The target, a bacterial toxin of the RelE/StbE addiction module family: MKRLQWDDRALADLEDIATYLAADSPNAARRVVGDIRAVALLLETSPLFGRKTSKPLVRKLVLFRRPYILTYAVEGDEVRILSVIHQRRNRH

The starting antibody Fv, numbered sequentially along each chain: VH: EVQLVESGGGLVKPGGSLKLSCAASGFTITNSRLSWVRQSPEKRLEWVATIIIFLEAIYYPDSVKGRFTISRDNAKNTLYLQMSSLRSDDTAIYYCTRLRLGRDFHVYWGQGTILTVSS VL: DIVVTQSPKFMSTSAGDRVSITCKARQDVSDSLNWYQQKPGQSPKLLIYRATNRFTGVPDRFTGSGSGTDFTLTISSVQSEDVADYFCQQYYNHQLTFGAGTKLELK

The two are predicted to dock like this:
Amino acid sequence: MKRLQWDDRALADLEDIATYLAADSPNAARRVVGDIRAVALLLETSPLFGRKTSKPLVRKLVLFRRPYILTYAVEGDEVRILSVIHQRRNRH
Amino acid sequence: EVQLVESGGGLVKPGGSLKLSCAASGFTITNSRLSWVRQSPEKRLEWVATIIIFLEAIYYPDSVKGRFTISRDNAKNTLYLQMSSLRSDDTAIYYCTRLRLGRDFHVYWGQGTILTVSS
Amino acid sequence: DIVVTQSPKFMSTSAGDRVSITCKARQDVSDSLNWYQQKPGQSPKLLIYRATNRFTGVPDRFTGSGSGTDFTLTISSVQSEDVADYFCQQYYNHQLTFGAGTKLELK
Repeated sequence: MKRLQWDDRALADLEDIATYLAADSPNAARRVVGDIRAVALLLETSPLFGRKTSKPLVRKLVLFRRPYILTYAVEGDEVRILSVIHQRRNRH
Repeated sequence: EVQLVESGGGLVKPGGSLKLSCAASGFTITNSRLSWVRQSPEKRLEWVATIIIFLEAIYYPDSVKGRFTISRDNAKNTLYLQMSSLRSDDTAIYYCTRLRLGRDFHVYWGQGTILTVSS
Repeated sequence: DIVVTQSPKFMSTSAGDRVSITCKARQDVSDSLNWYQQKPGQSPKLLIYRATNRFTGVPDRFTGSGSGTDFTLTISSVQSEDVADYFCQQYYNHQLTFGAGTKLELK
């Protein structure tokens, strides 16, 4: 079982998402952030669930029914969420 | 304008308890990463509690774990620090802080509230 | 907790001099390091964020450098208003640890 960590960039991404959505609907913001958090927690037991990228140890996971992609790294006993990006953005 | 206003400090005997408050304005705490940071009389800065409200995550250093509890009231937009089993080395100015990591990076500090633990 | 060692503890210098303050983290903290200035009776004020970025309104003479474990705050030409305490602070992995501080005085 891996330890889940959030990189500061991923925390910044989540804060931006929450703030943006809450301007229209605080309840929608809570649900979306909750869904992202729940998927990230799944990686503690299923760290290889996301698909490989060109960068060593780095994987991407597209959220089902949400327009977000988690980029994360698996190294040692740790799963580190690197970013949370909107699906319509550049995927580099 | 973002403001953080701490209150509830005072003089407490060793073994006592005290609850600090931090009233936030100019932002909603529900989207926030908030911390309590203390500064000793020797000017040493030490983090004592963090809550990342949008992750429902709470963190403490070992020095206060089991004695201090961070909490919040979203309706009052207020952060709390419940302190128990107080010792003389808990004497400090206690600051409420907000670390904003997003697009407009900022660290906000309140003016602090003074806790003195003395016989 | 991630230990951060700050040096020097005290610095006495002349106006116009170049000074450097260092912070060394015991493990890699990427760029998750801030620098603060604190004057008597005030709370700390942000100078540099994410190791190298000057906060709004901070004079150009303040420069942050480094990443990983070794970080430096440089003041290229010390002014009288720069007399203060300076602290580094890492925020990697939700742990917030501060350097012990550096007191800057004018000779």

The site is mainly helical, running from target Asp8 to Thr19 and from Ala29 to Arg37, with Gln5, Trp6 and Arg80 on neighboring strands. It mixes acidic, hydrophobic and basic side chains. The heavy loops cover most of it, while the light chain meets Asp8 and Arg80. All structures and binding effects here are computed rather than measured, and could be mistaken.

The first mutant is light Y92N, and the predicted call is worse. Light Tyr92, in CDR-L3, packs against target Arg80 and hydrogen-bonds to it. Asparagine only grazes target Asp7 and Asp8, and neighboring light Asn93 loses its own bond to Arg80. The shorter side chain seems unable to span the gap.

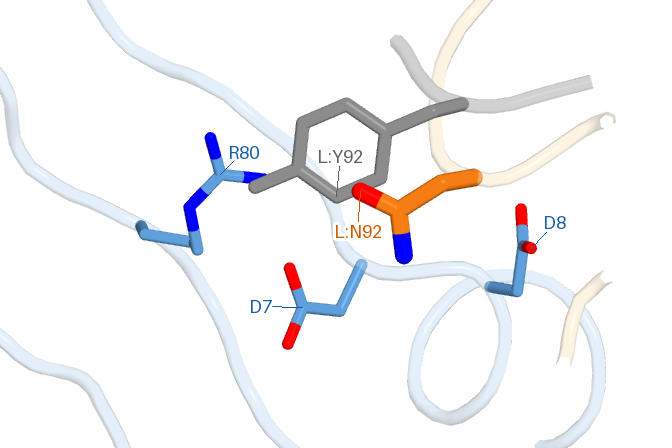
Light Y92N near target Asp7, Asp8 and Arg80, with the old side chain gray, the new one orange and target residues blue. These views use one predicted model apiece and draw its polar contacts as dashes; the text follows the consensus of the predictions, so the two can differ.

Next comes heavy R103P, which in the model appears to impair binding severely. Heavy Arg103, in CDR-H3, makes a backbone hydrogen bond to target Asp16. The mutant yields no reliable structure to inspect, but proline lacks a backbone NH and restricts loop shape, and either could disrupt that bond.

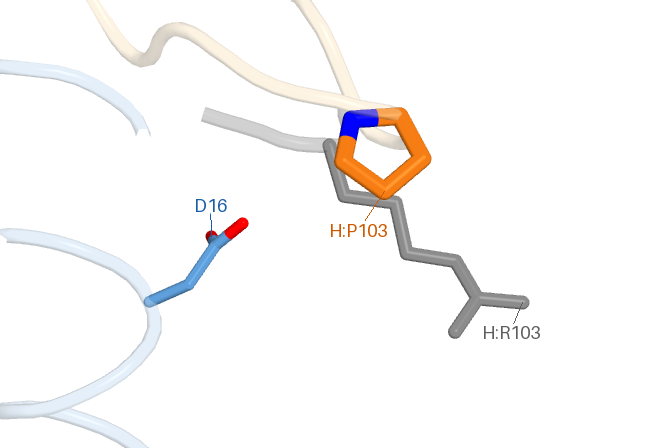
Heavy R103P beside target Asp16.

The binder with light Y92G is predicted to fall far short of the working design, still the starting sequence. Glycine removes the whole side chain that meets target Arg80 and may also loosen the loop. How this mutant would sit on the target is uncertain.

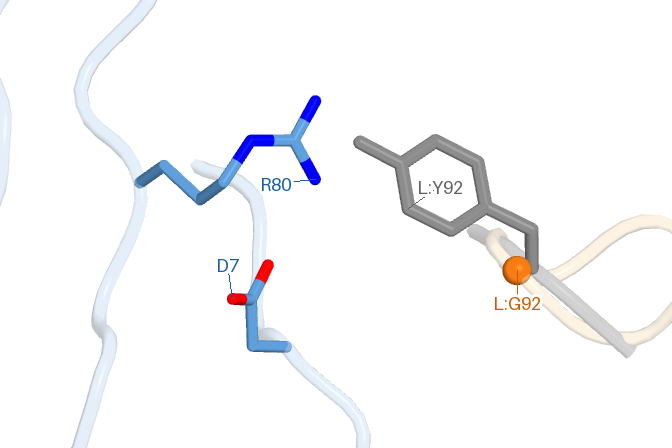
Light Y92G with target Asp7 and Arg80.

Against the target, the heavy N31L/A57L form is expected to perform better than the working design. In CDR-H1, Asn31 packs against target Ala18; leucine keeps that contact and adds Arg30, whose long carbon stem can suit a nonpolar neighbor. In CDR-H2, Leu57 brushes target Trp6, where alanine had no steady contact. Heavy Leu55 also gains packing on target Arg37, and heavy Arg100 a hydrogen bond to Thr19. The credit cannot be divided, and both changes carry forward.

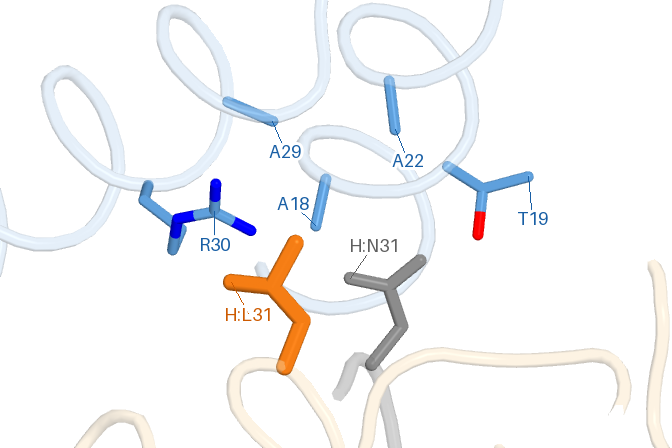
Heavy N31L among target Ala18, Thr19, Ala22, Ala29 and Arg30.

For heavy T30D, the computed verdict is better. Threonine hardly reaches target Arg30, whereas aspartate packs against it and forms a salt bridge. Light His94 picks up target Trp6 as well. Pairing a negative charge with the arginine is the likely benefit, and Asp30 joins the working design.

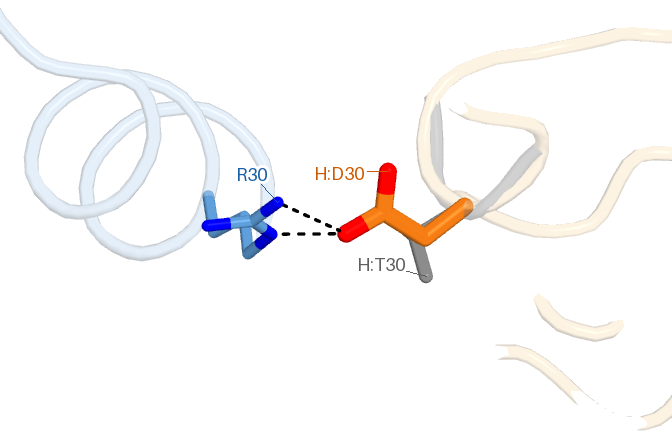
Heavy T30D next to target Arg30.

Modeled next is heavy F54L, and it appears to weaken binding. The CDR-H2 phenylalanine lies across target Leu14, Glu15 and Val33, but leucine holds only Val33. Heavy Ile52 gains target Leu11, while packing on Asp16 and Trp6 is lost elsewhere. A broad ring seems to cover this patch more fully.

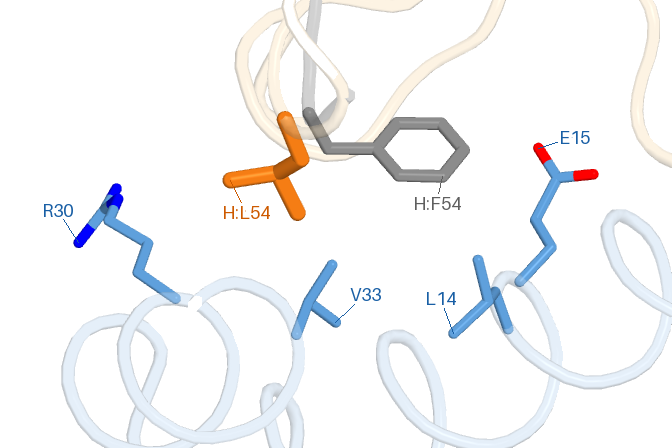
Heavy F54L with target Leu14, Glu15, Arg30 and Val33.

The binder with heavy G102F/light S32K is predicted to trail the working design by a wide margin. Heavy Gly102 skims target Ala12 and Asp16, and phenylalanine there packs on Arg9 and Ala12. Light Lys32 rests against target Asp8 without the hydrogen bond serine made. Meanwhile heavy Arg100 loses its bond to Thr19, and heavy Arg103 lets go of Asp16. The new bulk may displace CDR-H3, though either change could be responsible.

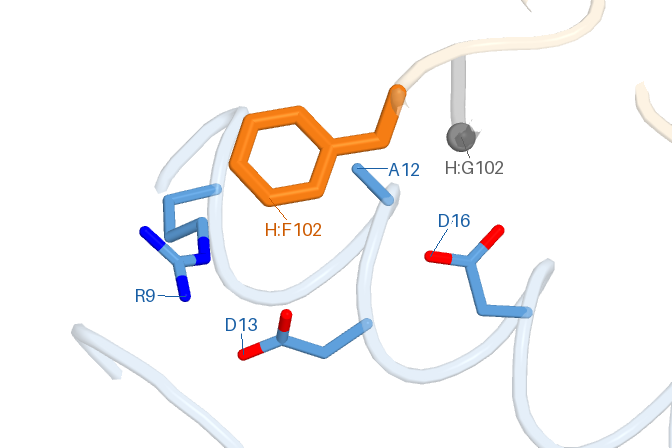
Heavy G102F near target Arg9, Ala12, Asp13 and Asp16.

The heavy R103K form is expected to perform on a par with the working design. Lysine preserves both the backbone bond and the packing at target Asp16. Together with the proline result, this suggests that the backbone matters more than arginine's particular tip. Arg103 stays.

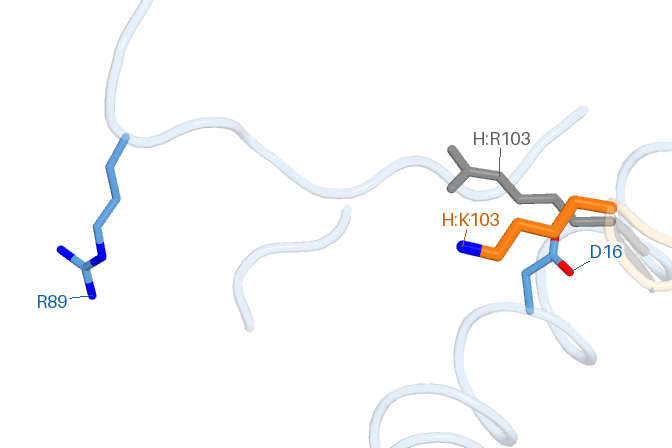
Heavy R103K with target Asp16 and Arg89.

Heavy F54Y gets a predicted call of better. Tyrosine keeps the ring's packing on target Leu14, Glu15 and Val33 and adds a hydrogen bond to Glu15. Its hydroxyl looks well suited to a hydrophobic patch with an acid at the edge. Tyr54 enters the working design.

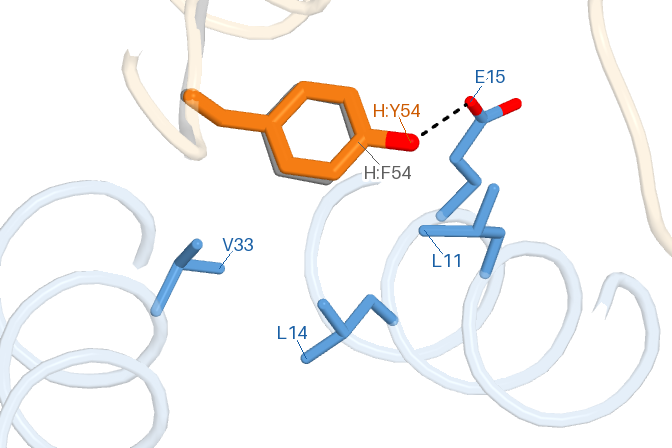
Heavy F54Y among target Leu11, Leu14, Glu15 and Val33.

The next mutant, heavy R33I/L99Q, appears in the model to leave binding about the same. Heavy Arg33 lightly touches target Asp8, Leu11 and Glu15, and isoleucine retains only the touch on Leu11. Heavy position 99 grazes Glu15 before and after. Heavy Tyr54 loses its hold on Glu15, but heavy Arg100 packs there and forms a salt bridge, perhaps compensating. Neither change is kept.

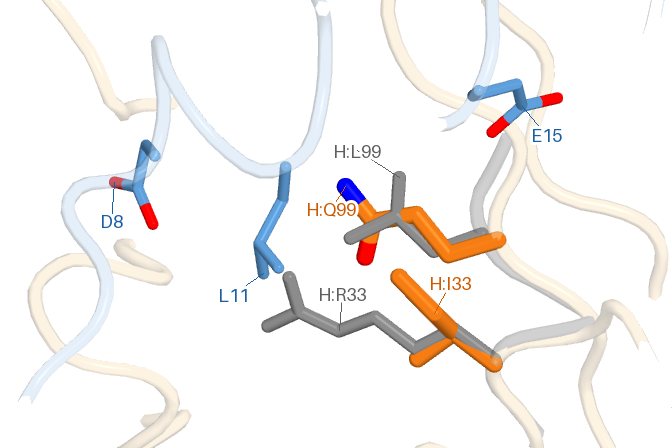
Heavy R33I/L99Q with target Asp8, Leu11 and Glu15.

The binder with heavy T28S/R33G is predicted to do far worse than the working design. Serine turns a faint contact with target Arg30 into a hydrogen bond, while glycine makes no steady contact. Heavy Arg100 again takes over Glu15 from heavy Tyr54, and heavy Leu31 loses target Val33, despite gains elsewhere at Leu11 and Asp8. Since isoleucine was tolerated at heavy 33, some bulk there may support the loops, but this pair does not isolate the cause.

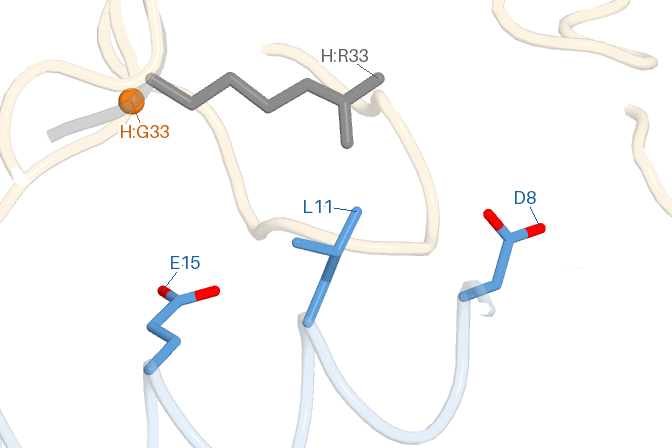
Heavy R33G with target Asp8, Leu11 and Glu15.

Against the target, the heavy Y54F/light Y92R form is computed to perform worse than the working design. Phenylalanine keeps the packing but gives up the hydrogen bond to target Glu15, and heavy Leu101 slips off Leu11. By now light Tyr92 only brushes target Asp8, as does arginine. Undoing the earlier tyrosine gain could explain the drop, although the arginine may contribute.

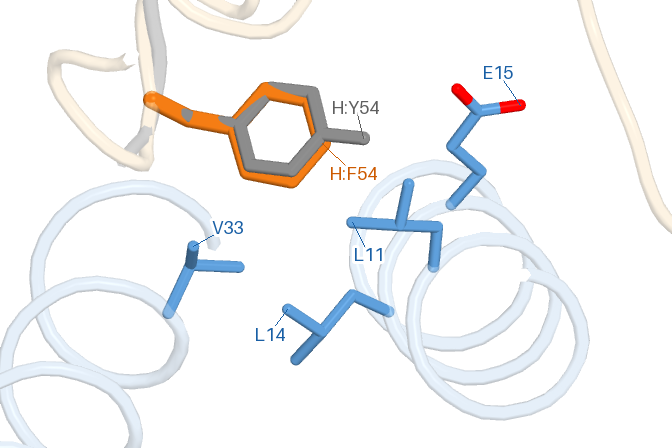
Heavy Y54F among target Leu11, Leu14, Glu15 and Val33.

For heavy D104R, the predicted call is no real difference. Aspartate grazes target Thr19, and arginine grazes both Thr19 and Asp16 without forming a salt bridge. This CDR-H3 position is probably too peripheral for the charge reversal to count, and Asp104 remains.

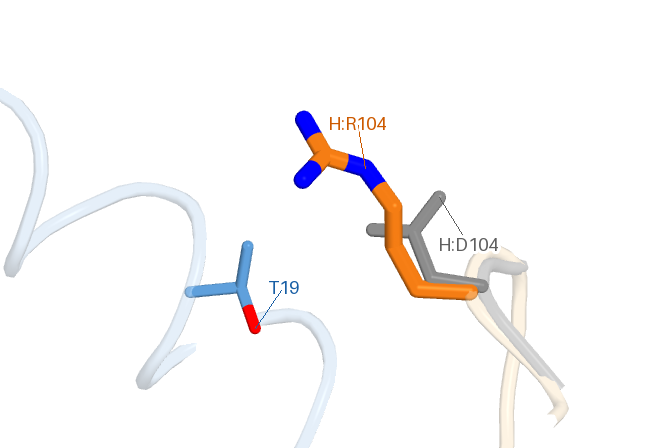
Heavy D104R beside target Thr19.

With heavy Y54D, modeled binding appears to weaken. Aspartate retains only target Val33, losing Leu14 and Glu15. Heavy Arg100 gains a salt bridge to Glu15, but heavy Leu101 loses its backbone bond there. A short acid is probably a poor match for a hydrophobic patch bordered by another acid.

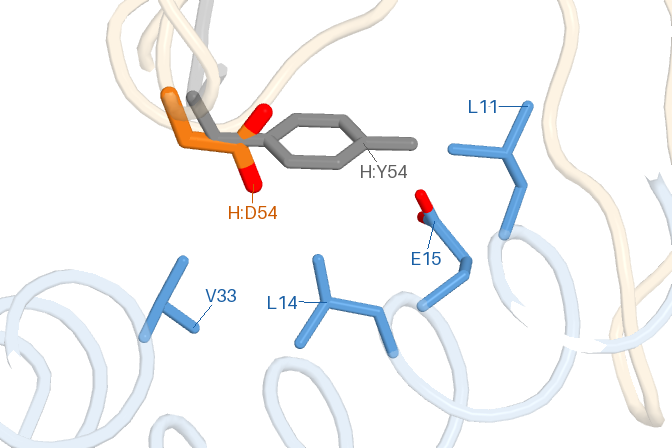
Heavy Y54D with target Leu11, Leu14, Glu15 and Val33.

The binder with heavy G102S is expected to underperform the working design. Where glycine only skims the helix, serine packs on target Glu15 and makes a backbone hydrogen bond to it, and heavy Leu101 gains Asp8. These contacts do not explain the decline. The loop may prefer a backbone shape that glycine adopts more easily.

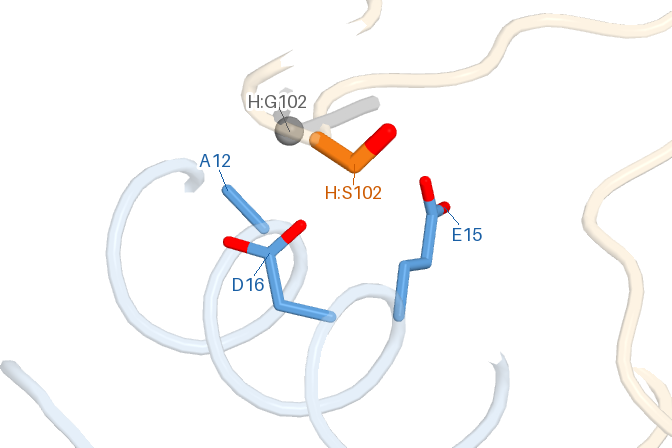
Heavy G102S near target Ala12, Glu15 and Asp16.

The light Y92K form is predicted to perform about as well as the working design. Lysine, like tyrosine, just brushes target Asp8, though heavy Leu31 loses its packing on Val33. The ring seems dispensable in this background, where it no longer holds Arg80. With no gain, Tyr92 stays.

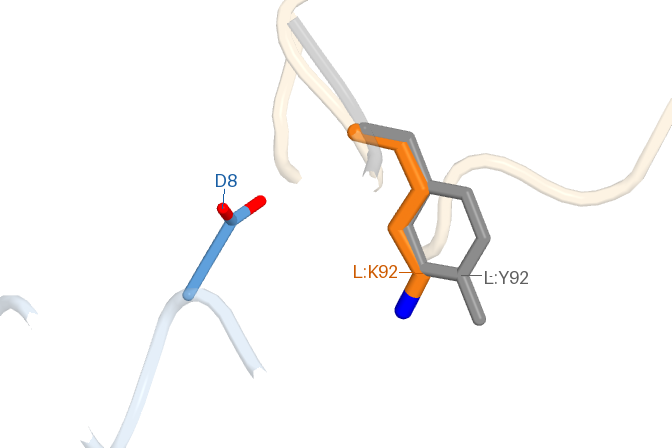
Light Y92K beside target Asp8.

For heavy L55V/L101I, the computed verdict is worse. Valine keeps target Trp6 and the backbone bond to Arg37, but trades packing on Leu14 and Arg37 for Leu11. Isoleucine keeps Leu101's contacts with target Leu11, Ala12 and Glu15 and adds Asp8. Heavy Tyr54 shifts from Val33 toward Leu11. Valine's shorter reach is a plausible cause, though neither change is tested alone.

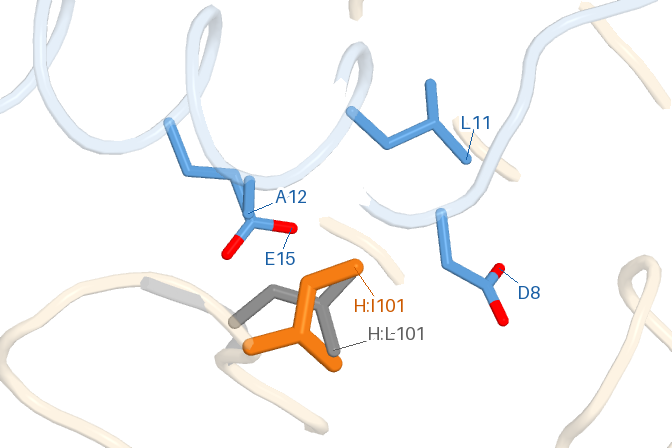
Heavy L101I among target Asp8, Leu11, Ala12 and Glu15.

The best design overall carries heavy T30D/N31L/F54Y/A57L and the original light chain. It is predicted to bind far better than the start, with a confidently modeled interface.

Its sequence: VH: EVQLVESGGGLVKPGGSLKLSCAASGFTIDLSRLSWVRQSPEKRLEWVATIIIYLELIYYPDSVKGRFTISRDNAKNTLYLQMSSLRSDDTAIYYCTRLRLGRDFHVYWGQGTILTVSS VL: DIVVTQSPKFMSTSAGDRVSITCKARQDVSDSLNWYQQKPGQSPKLLIYRATNRFTGVPDRFTGSGSGTDFTLTISSVQSEDVADYFCQQYYNHQLTFGAGTKLELK

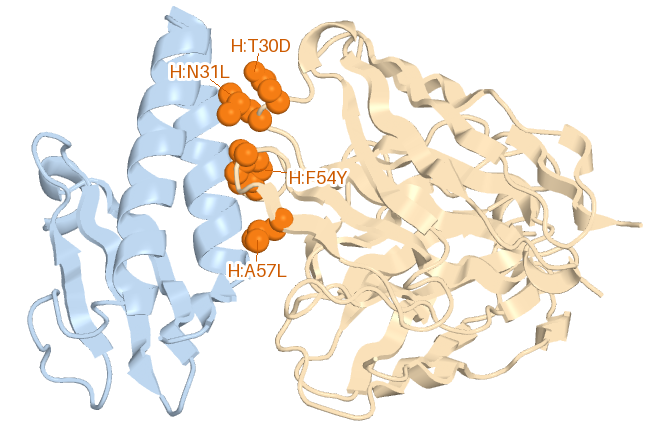
The final complex, with the target pale blue, the binder pale orange and side chains that differ from the start as orange spheres.

The predictions favor hydrophobic cover for the target's nonpolar patch, with polar partners around it. Heavy 54 does best as tyrosine, spanning target Leu14 and Val33 while bonding to Glu15. Target Arg30 suits an aspartate at heavy 30, beside the leucine at heavy 31 that arrived together with Leu57. Heavy Leu55 covers Trp6, Leu14 and Arg37, and heavy Glu56 pairs with Arg37's charge.

In CDR-H3, the favored arrangement has Arg100 bonding to target Thr19, Leu101 on Leu11 and Ala12 with its backbone at Glu15, glycine at 102, and arginine or lysine at 103 with its backbone at Asp16. Light Ser32 and Tyr91 hold target Asp8, and light Asn93 holds Arg80.

The models argue against proline at heavy 103, leucine or aspartate at heavy 54, and short side chains at light 92. Replacing heavy Gly102 also looks risky, as, less certainly, does shrinking heavy 33 or 55. Added contacts are predicted to help mainly when the existing ones survive, and even then the gain is not assured.